# Mutating a minibinder against RecX

A tryptophan in a loop marks this site on the regulatory protein RecX from *Xanthomonas campestris* pv. *campestris*. The site also includes helical leucines and valines, a loop phenylalanine and many arginines.

Target sequence: MSEQAPAPKRGRRFKEQTPVQRALGLLVRREHSKKELNRKLQARGIEPEAAQAAVERLAGEGWQDDVRFAASVVRNRASSGYGPLHIRAELGTHGLDSDAVSAAMATFEGDWTENALDLIRRRFGEDGPVDLAQRRKAADLLARRGFDGNSIRLATRFDLED

Starting 65-residue minibinder: SGGARFQELLRQIRQAKSPEEVTRLVEQAADVLIAMPLTVAERRRNMKELFKTLRDQGYKVDETQ

Predicted structure:
């Protein structure tokens, strides 16, 4: 039996976190854009100016980096079956300008058409769409996922012998 | 060095006797860590070590997505 309790028992939250400490907790789990980090800090009740100061400090020390964030989004979305139009739009919502978005997209080292084919195989099976109706559904899926017209045409072109 | 100072602060957190002392030491440890010239991997490893030190002392660390 403890005769003293210098630290709180399990279950007590560490409620005394500064804005910087909260931001570090977010960044430890994954990259964040400046915009996203500011929004999450403010959603937790941190005053806008304090949130901005914490984010700018961490950005200045390289803990937060929009370029690294953007590259991580490209990797994660591409591997999850999203096409370049979706990814460009998502990056734009983070306040990245067109040059930054283009630079991030250039970090993709794969083939968007092959990614489209992989998605089609997962959804329609190894043989792909077997008739015109399934081919249309496949094209609609790829369009909703943000693949471009060239990738859609190449991934859904089937020579049905009938 | 920054690394030695950070480790000493973690040791002090393990020995701290009040929540107020833990709060102060964590703030100092975070300040040292932020200023260190670390790679991304080293930053994450050291921050995870800080959070583990707090959990070992019985604190719940803020669980963010």
């Amino acid at each position: 039996m403890s005769e003293q309790a210098p630290a709180p028992k399990r279950g007590r939250r560490f409620k005394e976190q500064t804005p910087v400490q909260r931001a570090l907790g977010l960044l430890v789990r994954r990259e964040h854009s400046k915009k996203e980090l500011n929004r999450k800090l403010q959603a937790r009740g941190i005053e806008p100016e304090a949130a901005q100061a914490a984010v700018e400090r961490l950005a200045g020390e390289g803990w937060q980096d929009d370029v690294r964030f953007a590259a991580s989004v490209v990797r994660n979305r591409a591997s999850s079956g999203y096409g370049p139009l979706h990814i460009r739009a998502e990056l734009g919502t983070h306040g990245l300008d067109s040059d930054a978005v283009s630079a991030a997209m250039a970090t993709f080292e794969g083939d968007w058409t092959e990614n489209a084919l992989d998605l089609i195989r997962r959804r329609f099976g190894e043989d792909g769409p077997v008739d015109l109706a399934q081919r249309r559904k496949a094209a609609d899926l790829l369009a909703r996922r943000g693949f471009d017209g060239n990738s859609i045409r190449l991934a859904t072109r089937f020579d049905l012998e009938d | 060095s920054g690394g030695a100072r950070f480790q000493e602060l973690l040791r002090q957190i393990r020995q701290a006797k009040s929540p107020e002392e833990v709060t102060r030491l964590v703030e100092q440890a975070a300040d040292v860590l932020i200023a260190m010239p670390l790679t991304v991997a080293e930053r994450r490893r050291n921050m995870k070590e800080l959070f583990k030190t707090l959990r070992d002392q019985g604190y719940k660390v803020d669980e963010t997505q």

All structures and outcomes here come from computational prediction, not from an assay. Each variant is made from, and compared with, the best design so far, called the reference.

## Asp31→Glu + Ile34→Leu + Gln65→Asp

What happens when two mutations in binder helix 2 accompany one at the C-terminus?

The variant is a poorer predicted binder and is dropped. In the reference, Asp31 pairs with target Arg57, Gln65 touches target Lys40, and Ile34 nestles among target Leu24, Leu58, Glu61 and Trp63. Leucine's different branching may fit there less well, but the variant cannot be placed reliably and no mutation can be singled out.

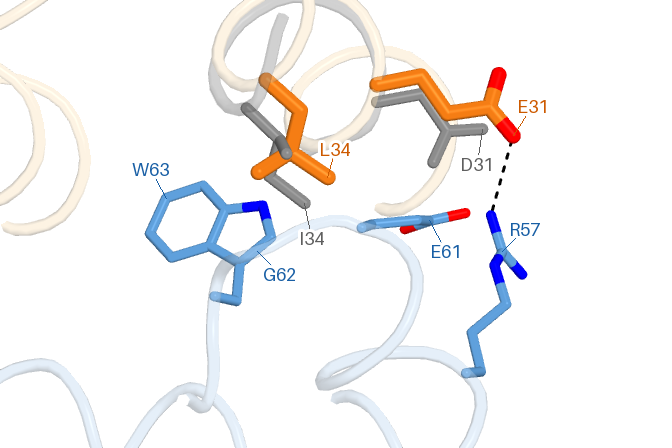
Ile34→Leu and Asp31→Glu, with the old binder laid onto the new pose, showing old side chains in gray, new ones in orange and target Arg57, Glu61, Gly62 and Trp63 in blue. Only one of the repeated predictions is pictured each time, with dashes for its possible hydrogen bonds; the discussion ignores those that don't recur across predictions.

## Arg44→His

Can histidine replace this arginine in helix 3?

The mutation is predicted to weaken binding, so arginine stays. Binder Arg44 only grazes target Leu27, Val28, Arg30 and Glu31, and the variant's pose is uncertain. Such light contacts do not explain the loss.

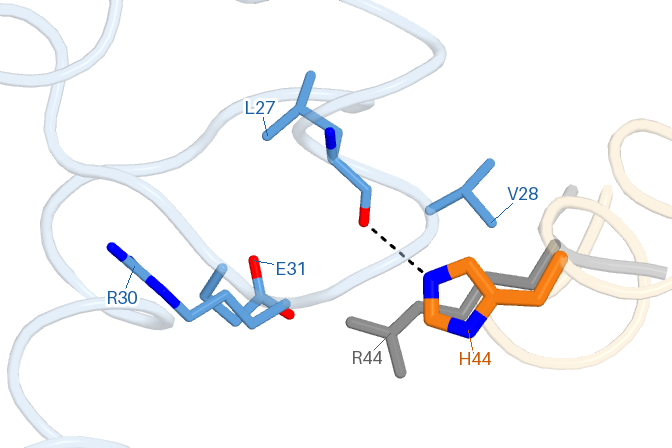
Arg44→His beside target Leu27, Val28, Arg30 and Glu31.

## Thr64→Ser

Does removing a methyl group from the binder's tail matter?

Predicted binding is about the same, and the reference stands. Threonine brushes target Leu26, Arg29 and Arg44, whereas serine hydrogen-bonds to that Arg44. The added bonding brings no clear advantage.

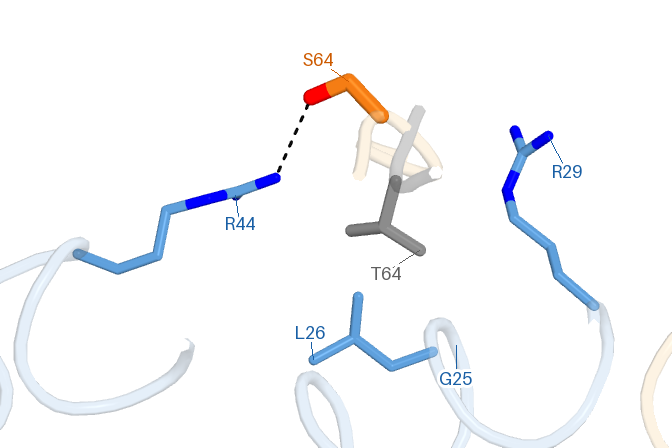
Thr64→Ser with target Gly25, Leu26, Arg29 and Arg44.

## Tyr59→Met

What if a flexible side chain replaces this ring in the loop after helix 3?

The result is a poorer predicted binder, which is set aside. Tyr59 lies against target Pro8 and Phe14, while the methionine variant has no dependable pose. The ring may help hold that target loop in this particular design.

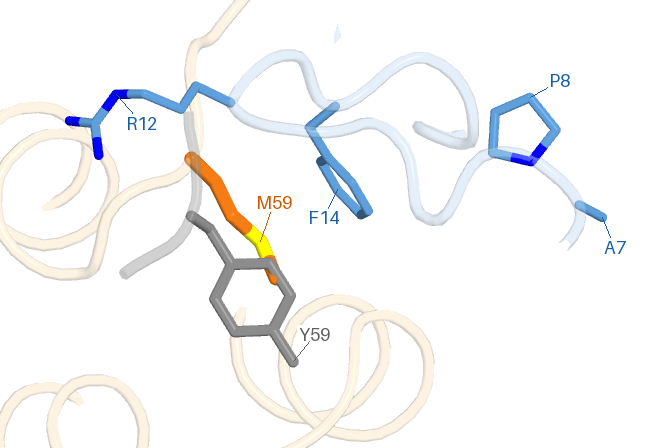
Tyr59→Met near target Ala7, Pro8, Arg12 and Phe14.

## Asp31→Glu + Asp62→Glu

What comes of lengthening two acidic side chains?

Together they are predicted to strengthen binding, and the variant becomes the reference. In helix 2, Glu31 keeps the salt bridge to target Arg57. In the tail, position 62 switches its salt bridge from target Arg22 to target Arg44, though it also approaches the like charge of target Glu16. Binder Tyr59 gains contact with target Arg12. Longer reach may help, but neither mutation is tested alone.

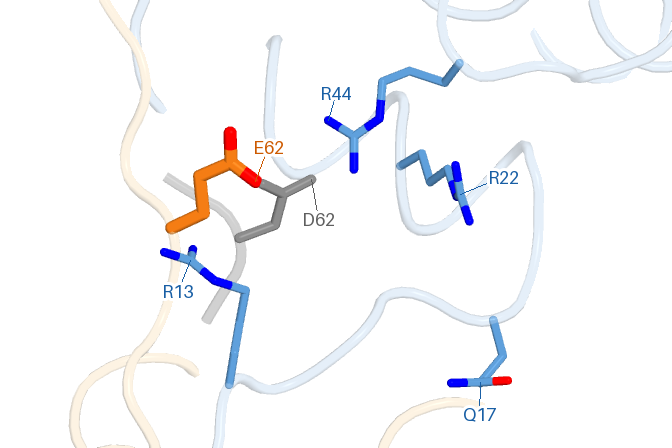
Asp62→Glu among target Arg13, Gln17, Arg22 and Arg44.

## Leu50→Tyr

How does a larger, hydroxyl-bearing side chain fare in helix 3?

It makes a far better predicted binder and is carried forward. Leu50 has no consistent target contact, but tyrosine hydrogen-bonds to target Gln21, probably because it spans a gap with a polar tip that leucine lacks. Other contacts shift too: binder Ile34 and Leu38 gain contact with target Trp63, while binder Val26 leaves target Phe14. The hydrogen bond may therefore be only part of the gain.

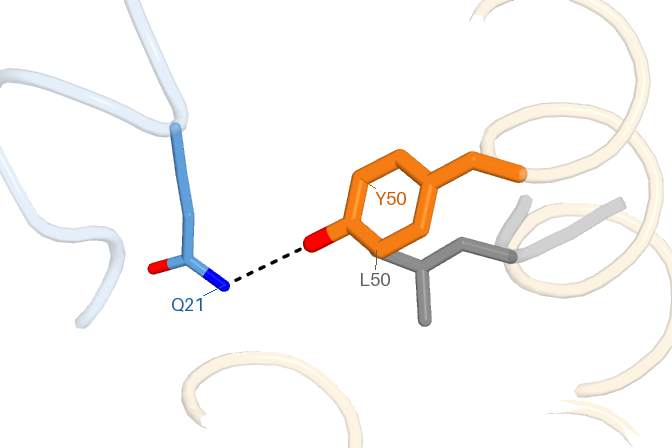
Leu50→Tyr with target Gln21.

## Ser18→His + Val40→Tyr + Met47→Phe

What do three new rings do together?

They are predicted to weaken binding greatly, and none is kept. Ser18, in a loop, has no lasting target partner. In helix 3, Val40 meets target Arg68, and Met47 rests against target Leu24, Leu27, Val28 and Trp63. Rigid rings could crowd these helix positions, but with no trustworthy pose the cause remains open.

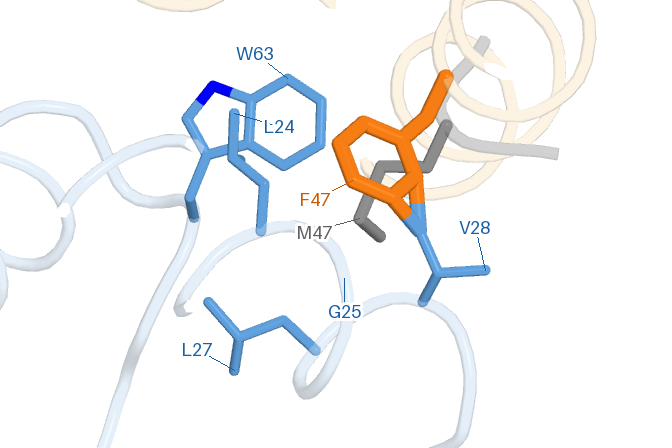
Met47→Phe beside target Leu24, Gly25, Leu27, Val28 and Trp63.

## Glu27→Lys + Glu62→Asp

What follows a charge reversal in helix 2 and a shorter acid in the tail?

Predicted binding hardly changes, so the reference is retained. Position 27 loses its contact with target Thr18. Glu62, which in the current reference pairs with target Arg22 and Arg44, gives way to an aspartate paired with target Arg29. The pose differs as well, suggesting that this arginine-rich surface offers alternative arrangements.

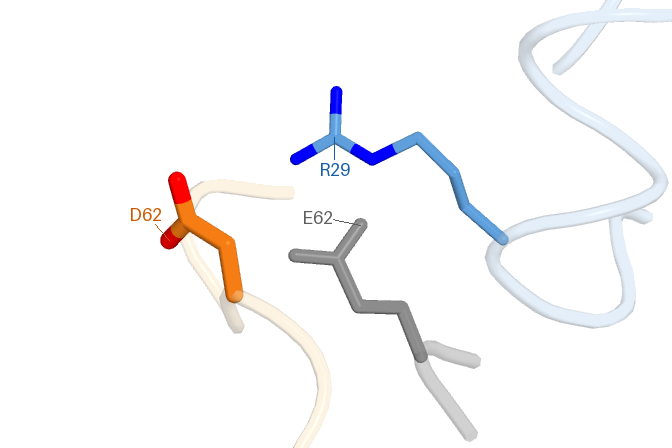
Glu62→Asp near target Arg29, with the old binder laid onto the new pose.

## Thr64→Ser

How does this tail mutation behave now that the binder carries Glu31, Tyr50 and Glu62?

It leaves predicted binding essentially level and is not adopted. Both threonine and serine lean on target Leu26, so the methyl group seems dispensable. New hydrogen bonds between binder Gln57 and target Arg13 bring no evident benefit.

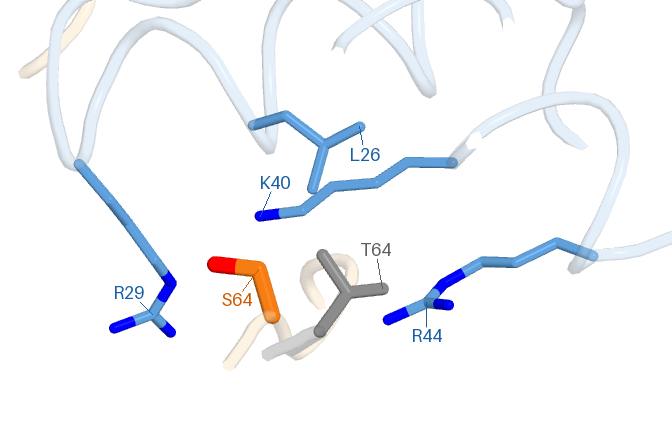
Thr64→Ser with target Leu26, Arg29, Lys40 and Arg44.

## Val40→Ala

What does trimming this valine in helix 3 do?

Alanine gives a poorer predicted binder, and valine stays. Val40 sits against target Arg68, which alanine scarcely reaches. The variant also loses the Tyr50 hydrogen bond to target Gln21, the Met47 contact with target Leu24, and binder Arg44's hydrogen bond to the backbone of target Val28. Valine's bulk may help seat the whole helix.

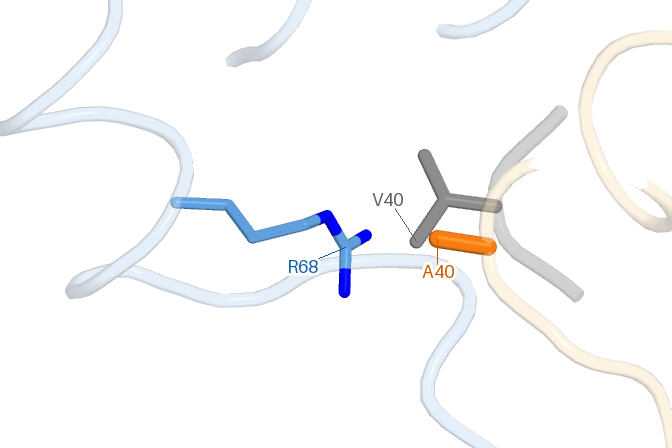
Val40→Ala beside target Arg68.

## Gln7→Arg

Does an added positive charge in helix 1 have an effect?

The variant is a comparable predicted binder and is not taken forward. Neither side chain holds a contact with the target, which probably explains the indifference despite some shifts elsewhere.

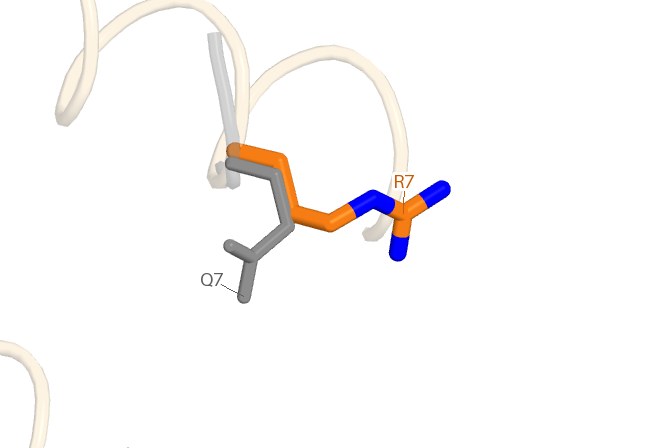
Gln7→Arg, with no target residue close enough to draw.

## Met47→Gly

What happens when this helix 3 side chain is removed altogether?

The mutation is predicted to strengthen binding and joins the reference. Methionine contacts target Leu24, Leu27, Val28 and Trp63, whereas glycine only skims Val28. Binder Lys48 now meets that valine, and binder Thr23 meets target Lys15. Binder Ile34 gains target Glu61 but loses Val20, Arg57 and Trp63.

Glycine usually destabilizes helices and here gives up hydrophobic contact, so the contacts do not readily explain the gain. Less bulk may let the helix settle more comfortably.

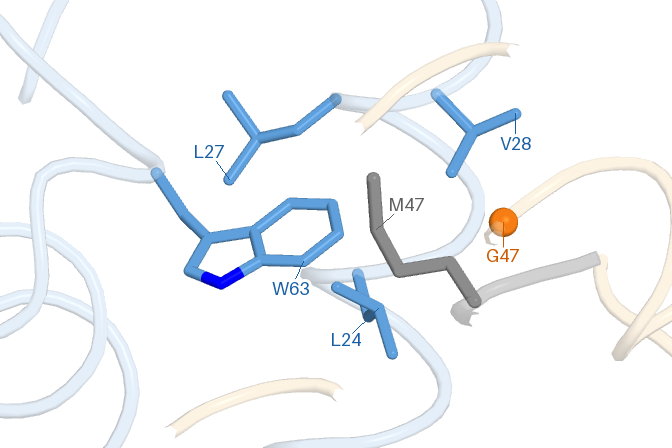
Met47→Gly with target Leu24, Leu27, Val28 and Trp63.

## Tyr59→Met + Glu62→Asp + Gln65→Asp

How do three mutations in the C-terminal loop combine?

They yield a better predicted binder, which becomes the reference. Met59 keeps tyrosine's contact with target Phe14 but not with Lys15. Glu62 and Gln65 only brush the target in the preceding reference, whereas Asp62 forms salt bridges with target Arg22 and Arg44, and Asp65 with target Arg30.

Charge pairing plausibly drives the gain, though no mutation is isolated here. Tyr59→Met alone is predicted to weaken binding in the starting design, so either its context matters or its companions outweigh its cost.

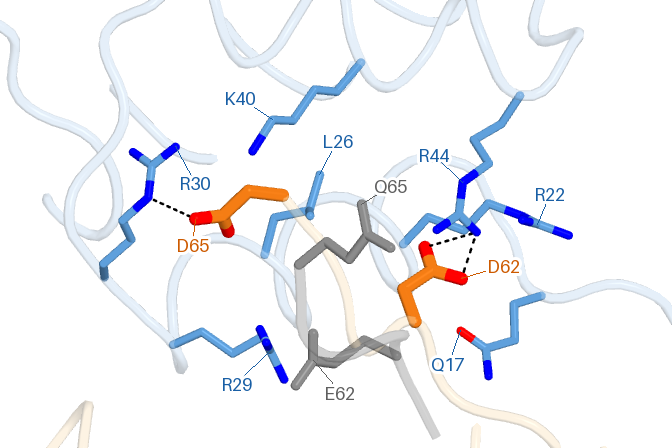
Glu62→Asp and Gln65→Asp among target residues including Arg22, Arg29, Arg30 and Arg44.

## Asp62→Gln

What if this tail position loses its charge?

Predicted binding stays about level, and aspartate is retained. Glutamine lies against target Arg29 instead of bridging target Arg22 and Arg44, and the Tyr50 hydrogen bond to target Gln21 disappears. New backbone hydrogen bonds from binder Lys17 and Gly58 to target Arg12 and Arg10, respectively, may compensate.

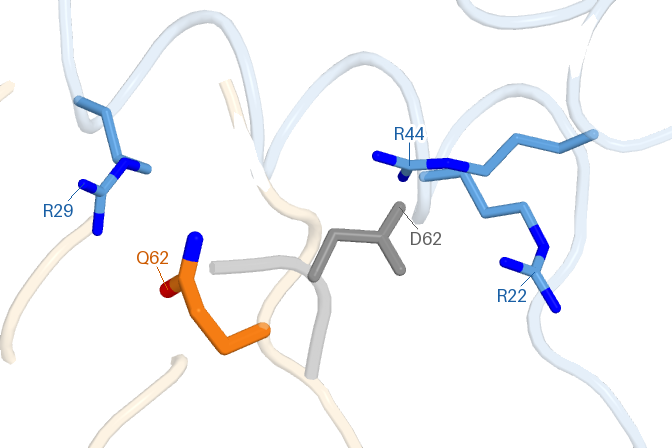
Asp62→Gln near target Arg22, Arg29 and Arg44.

## Asp31→Glu + Met47→Gly + Leu50→Tyr + Tyr59→Met + Gln65→Asp

The best design overall carries these mutations, with position 62 back at aspartate. It is a far better predicted binder than the start, and its interface is modelled with confidence.

Final sequence: SGGARFQELLRQIRQAKSPEEVTRLVEQAAEVLIAMPLTVAERRRNGKEYFKTLRDQGMKVDETD

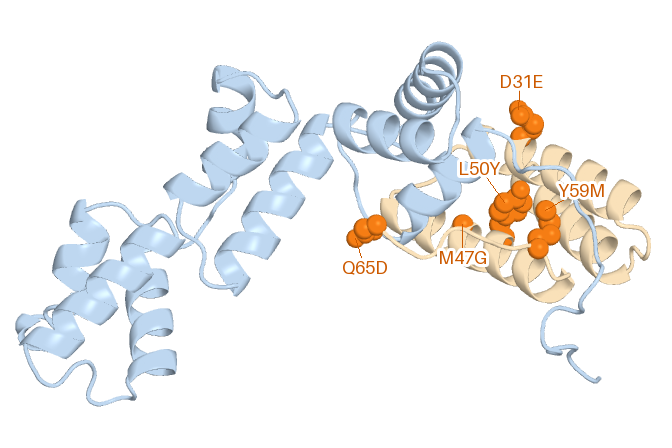
The final complex, with the target in pale blue, the binder in pale orange and side chains that differ from the start as orange spheres.

## What does this target want from a binder?

The predictions favor a hydrophobic center. Binder Leu33 meets target Trp63, Ile34 meets target Val20, Leu24 and Leu58, and Phe51 covers target Leu24, Gly25 and Val28. Binder Pro19, Val22 and Met59 gather around target Phe14.

Around this center, they favor polar partners. Tyrosine at binder position 50, reaching target Gln21, gives the largest predicted gain from a single mutation. Binder Arg43 hydrogen-bonds to the backbone of target Glu61 and Gly62. Acids at binder positions 31, 62 and 65 pair with target arginines, although glutamine serves about as well at 62.

Along binder helix 3, the predictions favor valine over alanine at 40, arginine over histidine at 44, and glycine over methionine at 47. They also caution against aromatic rings at 40 and 47 and leucine at 34, though those appear only in combined variants.